Substitutions in an antibody Fv designed against a Streptomyces Nudix hydrolase domain-containing protein

The target is a Nudix hydrolase domain-containing protein from Streptomyces: MRRRVSAYAVVTRRDALLLTRLSAASPVFTPGLWHLPGGGIDPGEQPVEALARELAEETGLTLTGARLLDARTYAARRNGIDWHLVGLFYAVEVAPGTPVVVEAEGSTAAVAWRPRSGLTGAELSPAAADALTLLAHPAR

The starting Fv, with VH and VL each numbered sequentially, is: VH: QVQLVQSGAEVKKPGASVKVSCKASGYTPNIPDVNWVRQAPGQGLEWIGWILWNINLTKYNEKFKGRVTMTRDTSISTAYMELSRLRSDDTAVYYCATTVYGGGKPSEYWGQGTLVTVSS VL: DIQMTQSPSSLSASVGDRVTITCKASQNVKKRLAWFQQKPGKAPKALIYSASNLESGVPSRFSGSGSGTDFTLTISSLQPEDFATYYCQQRRFSPWTFGQGTKLEIK

Folding the sequences together gives this model.
């Protein structure tokens, strides 16, 4: 059992959510799922510090604001490793720009603005699915 | 195209303070962070710290904690690094640097450097 | 602090040579490693970010590789303007330490 604390960015634009598609290099969740921008908080990093870094690497966008929304836990198994993950969810604002994956050969294969109405749970990581729940009122 | 323009060279006595400025000029981008690095004469590079521009969060190399303060003035696109209680071994060229993401591809820009000489 | 050890400390080479400079971290820094070129009297110039990605405007003769603790900068065919000092920097753990530098000189 390995433990990880991650910071996740919930970035919206009208009816779309900014999502990242996991590559084969994903350490925790299944490749091919749509996930949130973000990642592990390294020793000595603040959550927003890690979030700014991961957002830049995964989407090329600059964080301009962050507000904590929620914390959730997840259990996952990947490459023979059992994970216990704590995810910190932030409402994140970004500077104008077109998202594009900056870090080659990282855990992110693609980035896109995805219309929320077109998303299905089957293609989402558990964290991305929970982000949709956090955005909904009333909750579904 | 971003240019980082730093304040001019300074000569200081031990115990004094210095405040170096770093202005983004020719283009005023959304600056994500500013790093400060120094280089003593004939020596390698040493990281001093950074400031996350938009949320005004700082992180300092522990070697300088208590003597360094990093600030910024968003209205004039200028970052500052102040080093207090100067010693002769603080003599160095001080650089600022930033990475700008233009459509996802990073470009790292460095200022021209500011020589700070501390002499008794 | 993470110690970054470059090898060699200095190197003499001729125009057209393939040059390899290594950088070893005392702890796992993943791919959070940058390479810089510095000429006398000038600010450092970024060459490589995230261990293997070229900065904008950097010639394709430069390449970076590695992950974890062992990293390499390669110049495939040395040009006259490449004679400089080269530094690696890890960007995972505060303080973001540099290697001691590798001086590349004309043979």

All structures and effects on binding are computed rather than measured, and may be mistaken.

Modeling suggests that with the first substitution, VL Arg92Asn in CDR-L3, the binder loses much of its affinity. The arginine lies against target Asp42 and forms a salt bridge with it, whereas the variant cannot be placed reliably on the target. A short, neutral amide probably cannot replace that charge pairing. The starting design remains the current lead.

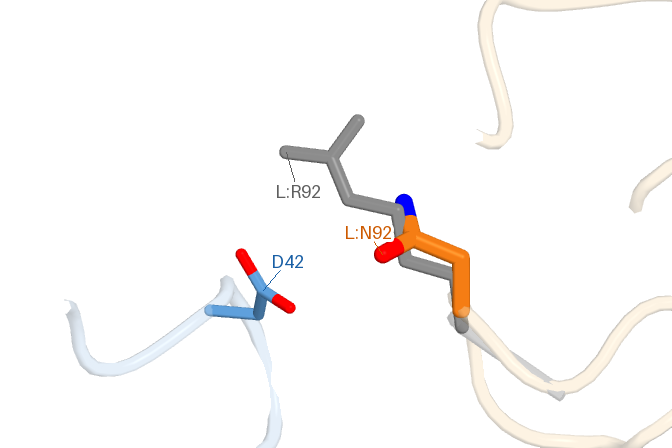
VL Arg92Asn near target Asp42, overlaid on the earlier pose, with the old side chain gray, the new one orange and the target blue. Only one of the repeated predictions is pictured each time, with dashes for its possible hydrogen bonds; the text goes by what most predictions agree on, which may be fewer bonds.

Introduced together, VL Lys31Tyr in CDR-L1 and VL Tyr49Phe in the framework are predicted to impair binding severely. The lysine pairs with target Glu105 and the original tyrosine rests on target Val102, but the variant yields no dependable complex. Loss of the charge is a plausible cause, although this step does not separate the substitutions.

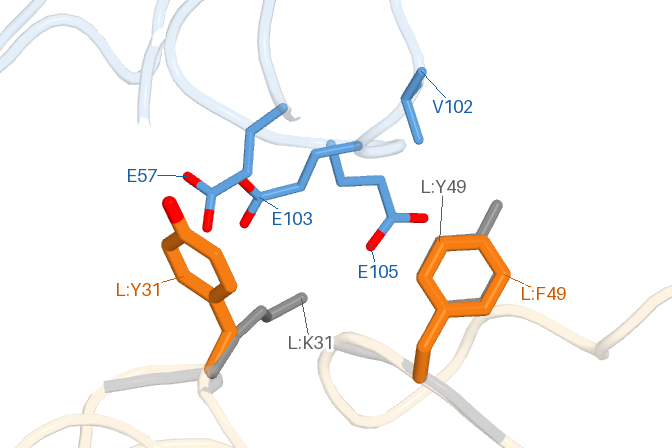
VL Lys31Tyr and Tyr49Phe, overlaid on the earlier pose, with target Glu57, Val102, Glu103 and Glu105.

The modeled interaction suffers greatly when VL Arg32Tyr in CDR-L1 is combined with VL Asn53Asp in CDR-L2. The arginine bridges to target Asp42 and Glu54 and lies against target Arg53 despite their like charge; the asparagine only grazes target Ala104. The variant's placement is uncertain. Both substitutions make VL less positive, which probably suits this acidic surface poorly.

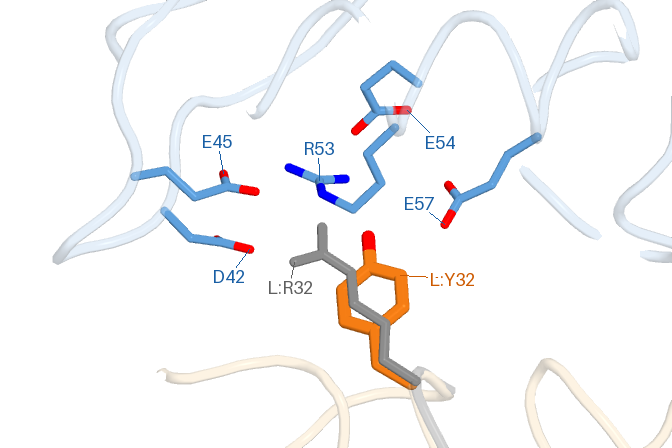
VL Arg32Tyr, overlaid on the earlier pose, with target Asp42, Arg53 and Glu54.

The substitution VH Asn54Asp in CDR-H2 sharply lowers predicted affinity. The asparagine hydrogen-bonds to the backbone of target Leu63 and sits against target Thr64, while the variant has no trustworthy binding mode. Aspartate is similar in size, but its charged side chain cannot donate a hydrogen bond, which may explain the loss.

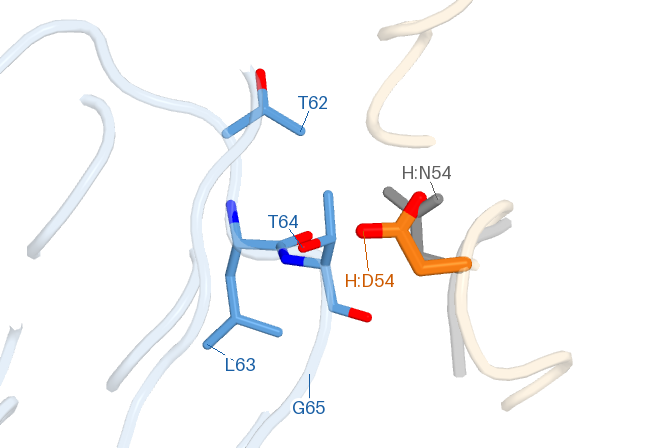
VH Asn54Asp, overlaid on the earlier pose, with target Thr62, Leu63 and Thr64.

Following VH Asp33Glu in CDR-H1 and VH Pro106Ala in CDR-H3, the target is expected to be bound better than by the current lead. Neither acid at VH position 33 makes a lasting target contact, and the alanine only brushes target Val102, against which the proline packs. The contacts thus do not explain the gain, nor can either substitution be credited alone. Both are carried forward.

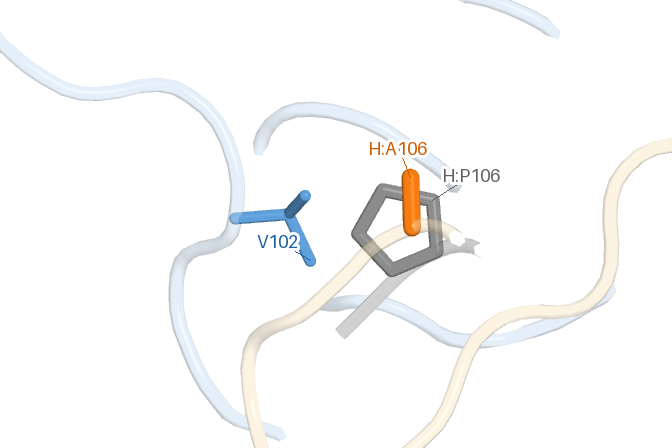
VH Pro106Ala beside target Val102.

With VH Gly104Tyr in CDR-H3 and VL Tyr49Phe, modeling suggests that the binder loses affinity. The glycine lightly touches target Val100, Val101 and Val102, whereas the new tyrosine skims only Val100, so its bulk adds no real packing. VL Phe49 preserves the contact with target Val102, hinting that VL Lys31Tyr is the more damaging member of the earlier pair. Neither substitution is kept.

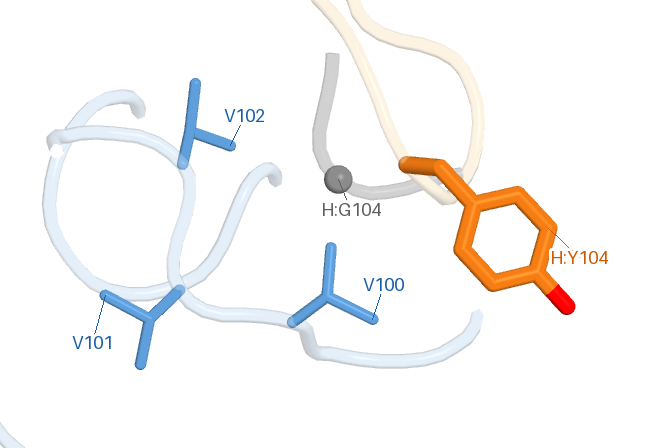
VH Gly104Tyr with target Val100, Val101 and Val102.

When introduced into the current lead, VH Pro32Tyr in CDR-H1 improves predicted binding. The proline scarcely reaches target Thr62, but the tyrosine packs against target Ala52, Ala56 and Thr62 and hydrogen-bonds to the backbone of target Arg53. The small alanines, a helical turn apart, seem to offer a shelf for the ring. Nearby, VH Asn54 gains a hydrogen bond to target Thr62, and VH Ile55 moves from target Val48 to Leu63 and Thr64. This variant becomes the current lead.

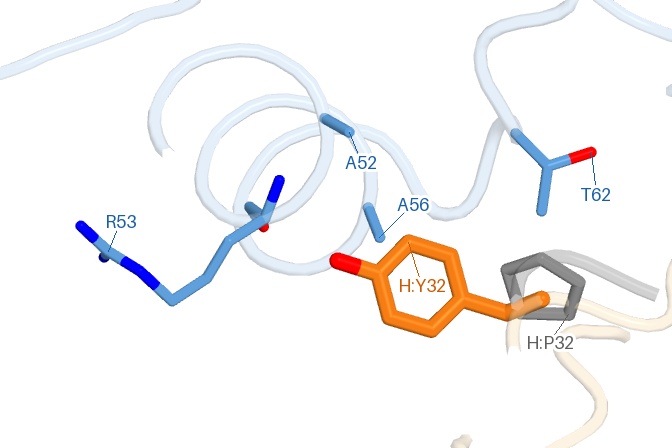
VH Pro32Tyr with target Ala52, Arg53, Ala56 and Thr62.

For the variant carrying VL Arg32Glu and VL Arg92Leu, the computed interaction suffers heavily. In the current lead both arginines pair with target Asp42, and VL Arg32 also reaches target Glu45. No reliable complex emerges without them. Glutamate would be expected to repel these acids and leucine cannot pair with them, though the share of each is unknown.

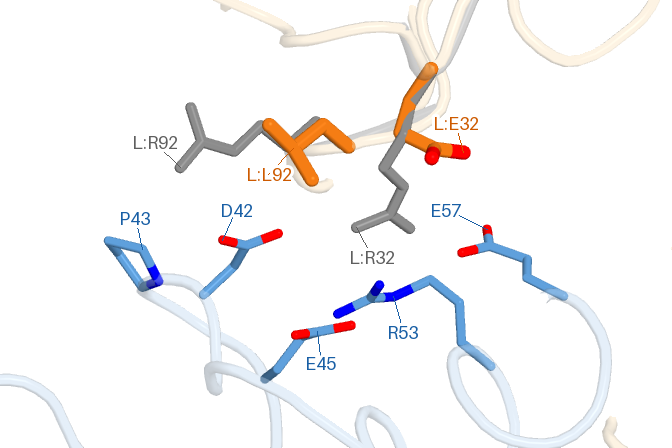
VL Arg32Glu and Arg92Leu, overlaid on the earlier pose, with target Asp42, Glu45 and Arg53.

Pairing VH Asn54Val with VL Arg32Glu greatly lowers predicted affinity, and the binder's position on the target becomes uncertain. The valine side chain cannot reproduce the asparagine's hydrogen bonds to target Thr62 and the Leu63 backbone, while the glutamate reverses the charge facing target Asp42 and Glu45. Either change could account for the loss.

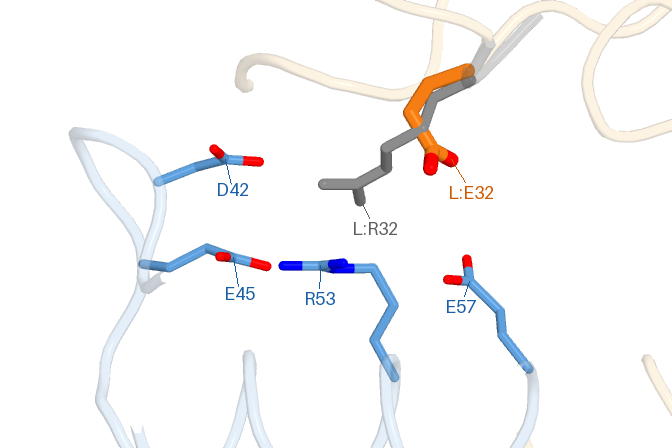
VL Arg32Glu, overlaid on the earlier pose, with target Asp42, Glu45 and Arg53.

Following VH Tyr101Ser in CDR-H3, the target is predicted to be bound less well than by the current lead. The tyrosine covers target Ala56, Gly60, Thr62 and Val102, whereas serine offers only a hydrogen bond to Thr62. Among other rearrangements, VH Asn54 loses its own bond to that threonine and VH Tyr32 leaves target Ala56. A small polar group apparently cannot make up for the ring's broad packing.

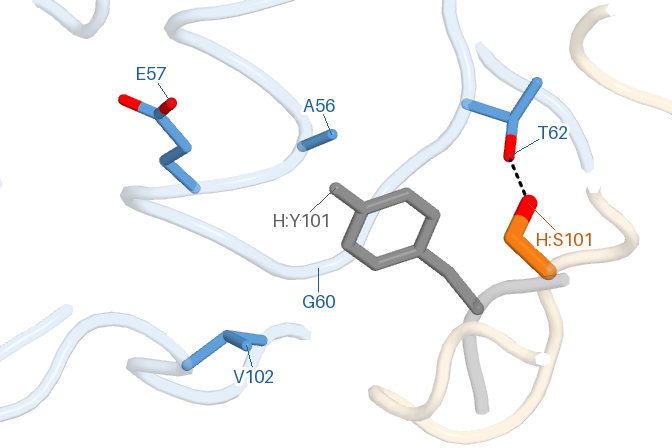
VH Tyr101Ser with target Ala56, Gly60, Thr62 and Val102.

Modeling indicates a large loss of affinity upon VH Ala106Leu and VL Arg92Gln. The alanine makes only glancing contact with target Val102, and the leucine's fit cannot be judged because the variant has no well-defined placement. Glutamine removes the charge that pairs with target Asp42, so the result agrees with the first step, although the leucine may contribute.

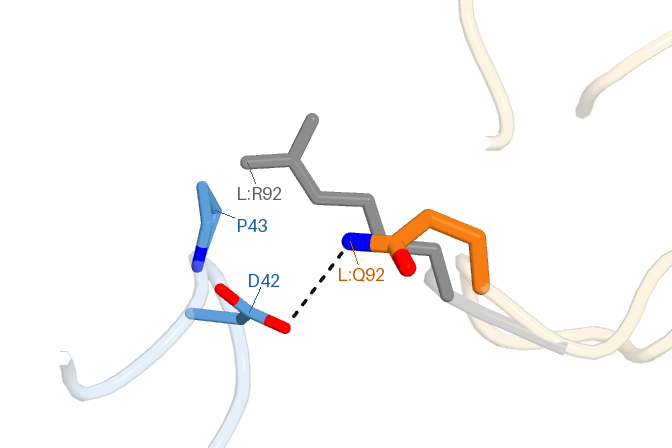
VL Arg92Gln with target Asp42 and Pro43.

Introduced alone, VH Leu52Asp in CDR-H2 strongly impairs modeled binding. The leucine just reaches target Ala52, and the aspartate makes no persistent contact. Around it, however, VH Tyr32 loses its packing on target Thr62, VH Asn54 its hydrogen bond there, and VH Ile55 its contact with target Thr64. The leucine may therefore support its neighbors in a way that a charged residue cannot.

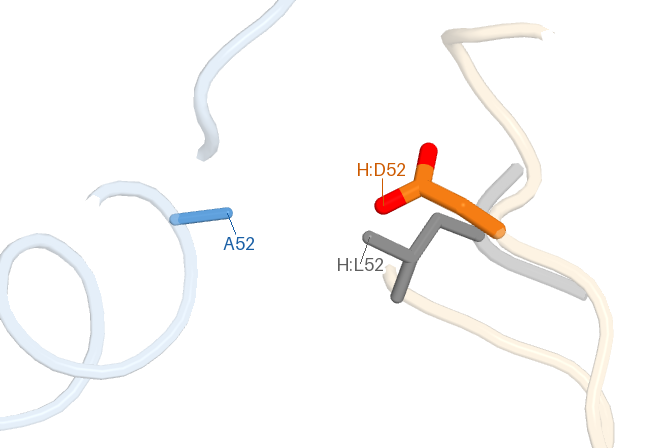
VH Leu52Asp beside target Ala52.

The predicted interaction suffers in the variant combining VH Tyr32Asn with VH Gly104Asn. VH Asn32 gives up the ring's contacts with the target helix and only grazes target Thr62, while VH Asn104 settles against target Val100. VH Asn30 gains a backbone hydrogen bond to target Thr62 as VH Asn54 loses its bond there. The new contacts seem insufficient to replace the tyrosine's, though the substitutions are not tested separately.

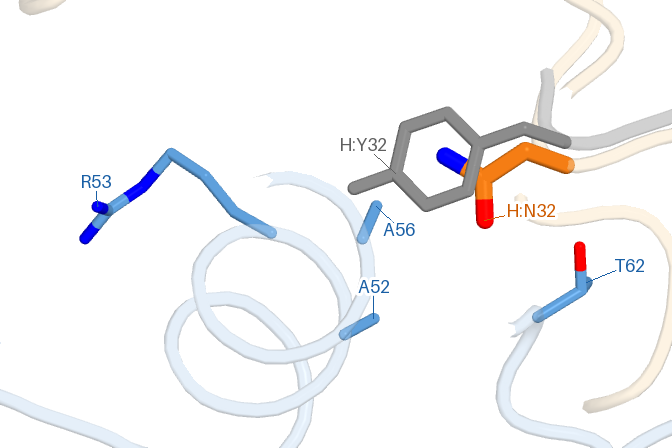
VH Tyr32Asn with target Ala52, Arg53, Ala56 and Thr62.

The effect of VH Tyr32Trp is a steep fall in computed affinity. Tryptophan lies against target Ala52, Arg53 and Ala56, but lacks the tyrosine's backbone hydrogen bond and its contact with target Thr62. VH Asn54, Ile55 and Leu57 also lose interactions with target Thr62, Thr64 and Glu49, respectively. Aromatic character alone appears insufficient, and the larger ring may displace CDR-H2.

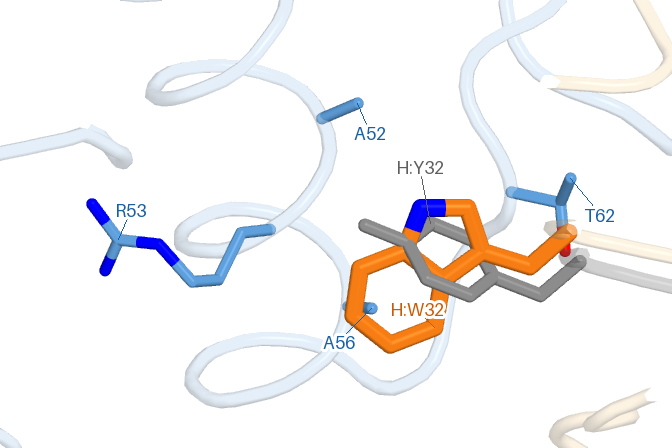
VH Tyr32Trp with target Ala52, Arg53, Ala56 and Thr62.

Following VH Lys59Pro in CDR-H2, the target is expected to be bound far less well than by the current lead. The lysine forms a salt bridge with target Glu49 and a hydrogen bond to the backbone of target Gly44, whereas proline hardly meets Glu49. The binder shifts, losing contacts with target Thr62 and Leu63. The lysine probably anchors its orientation, although proline may also distort the VH backbone.

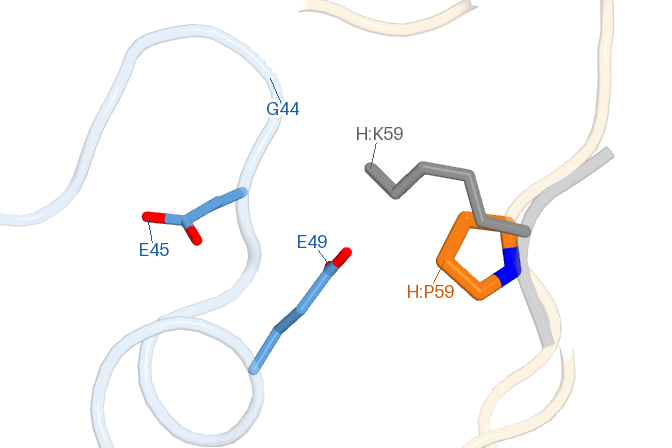
VH Lys59Pro with target Gly44, Glu45 and Glu49.

The best design overall carries VH Pro32Tyr, Asp33Glu and Pro106Ala, has a confidently modeled interface, and is predicted to bind far better than the starting Fv: VH: QVQLVQSGAEVKKPGASVKVSCKASGYTPNIYEVNWVRQAPGQGLEWIGWILWNINLTKYNEKFKGRVTMTRDTSISTAYMELSRLRSDDTAVYYCATTVYGGGKASEYWGQGTLVTVSS VL: DIQMTQSPSSLSASVGDRVTITCKASQNVKKRLAWFQQKPGKAPKALIYSASNLESGVPSRFSGSGSGTDFTLTISSLQPEDFATYYCQQRRFSPWTFGQGTKLEIK

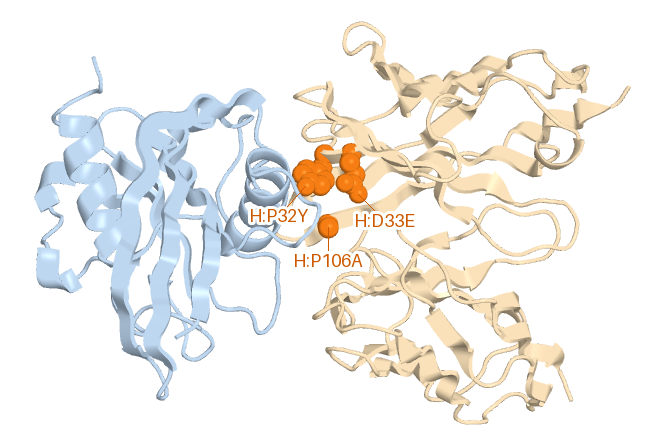
The final complex, with the target pale blue, the binder pale orange and the side chains that differ from the start as orange spheres.

Against this target, the predictions favor positive side chains facing its acidic residues: VL Lys30, Arg32 and Arg92 around target Asp42, VL Lys31 at target Glu105, and VH Lys59 at target Glu49. Of these, only VL Arg92 and VH Lys59 are tested singly. Around target Ala56 and Thr62, they favor tyrosine at VH positions 32 and 101, with a neutral hydrogen-bonding amide at VH 54 and a supporting leucine at VH 52. VH Trp50, Ile55 and Leu57 and VL Phe93 add hydrophobic packing, though none is varied. The models argue against removing or reversing the positive charges, placing aspartate at VH 52 or 54, shrinking either tyrosine, or enlarging VH Tyr32 to tryptophan.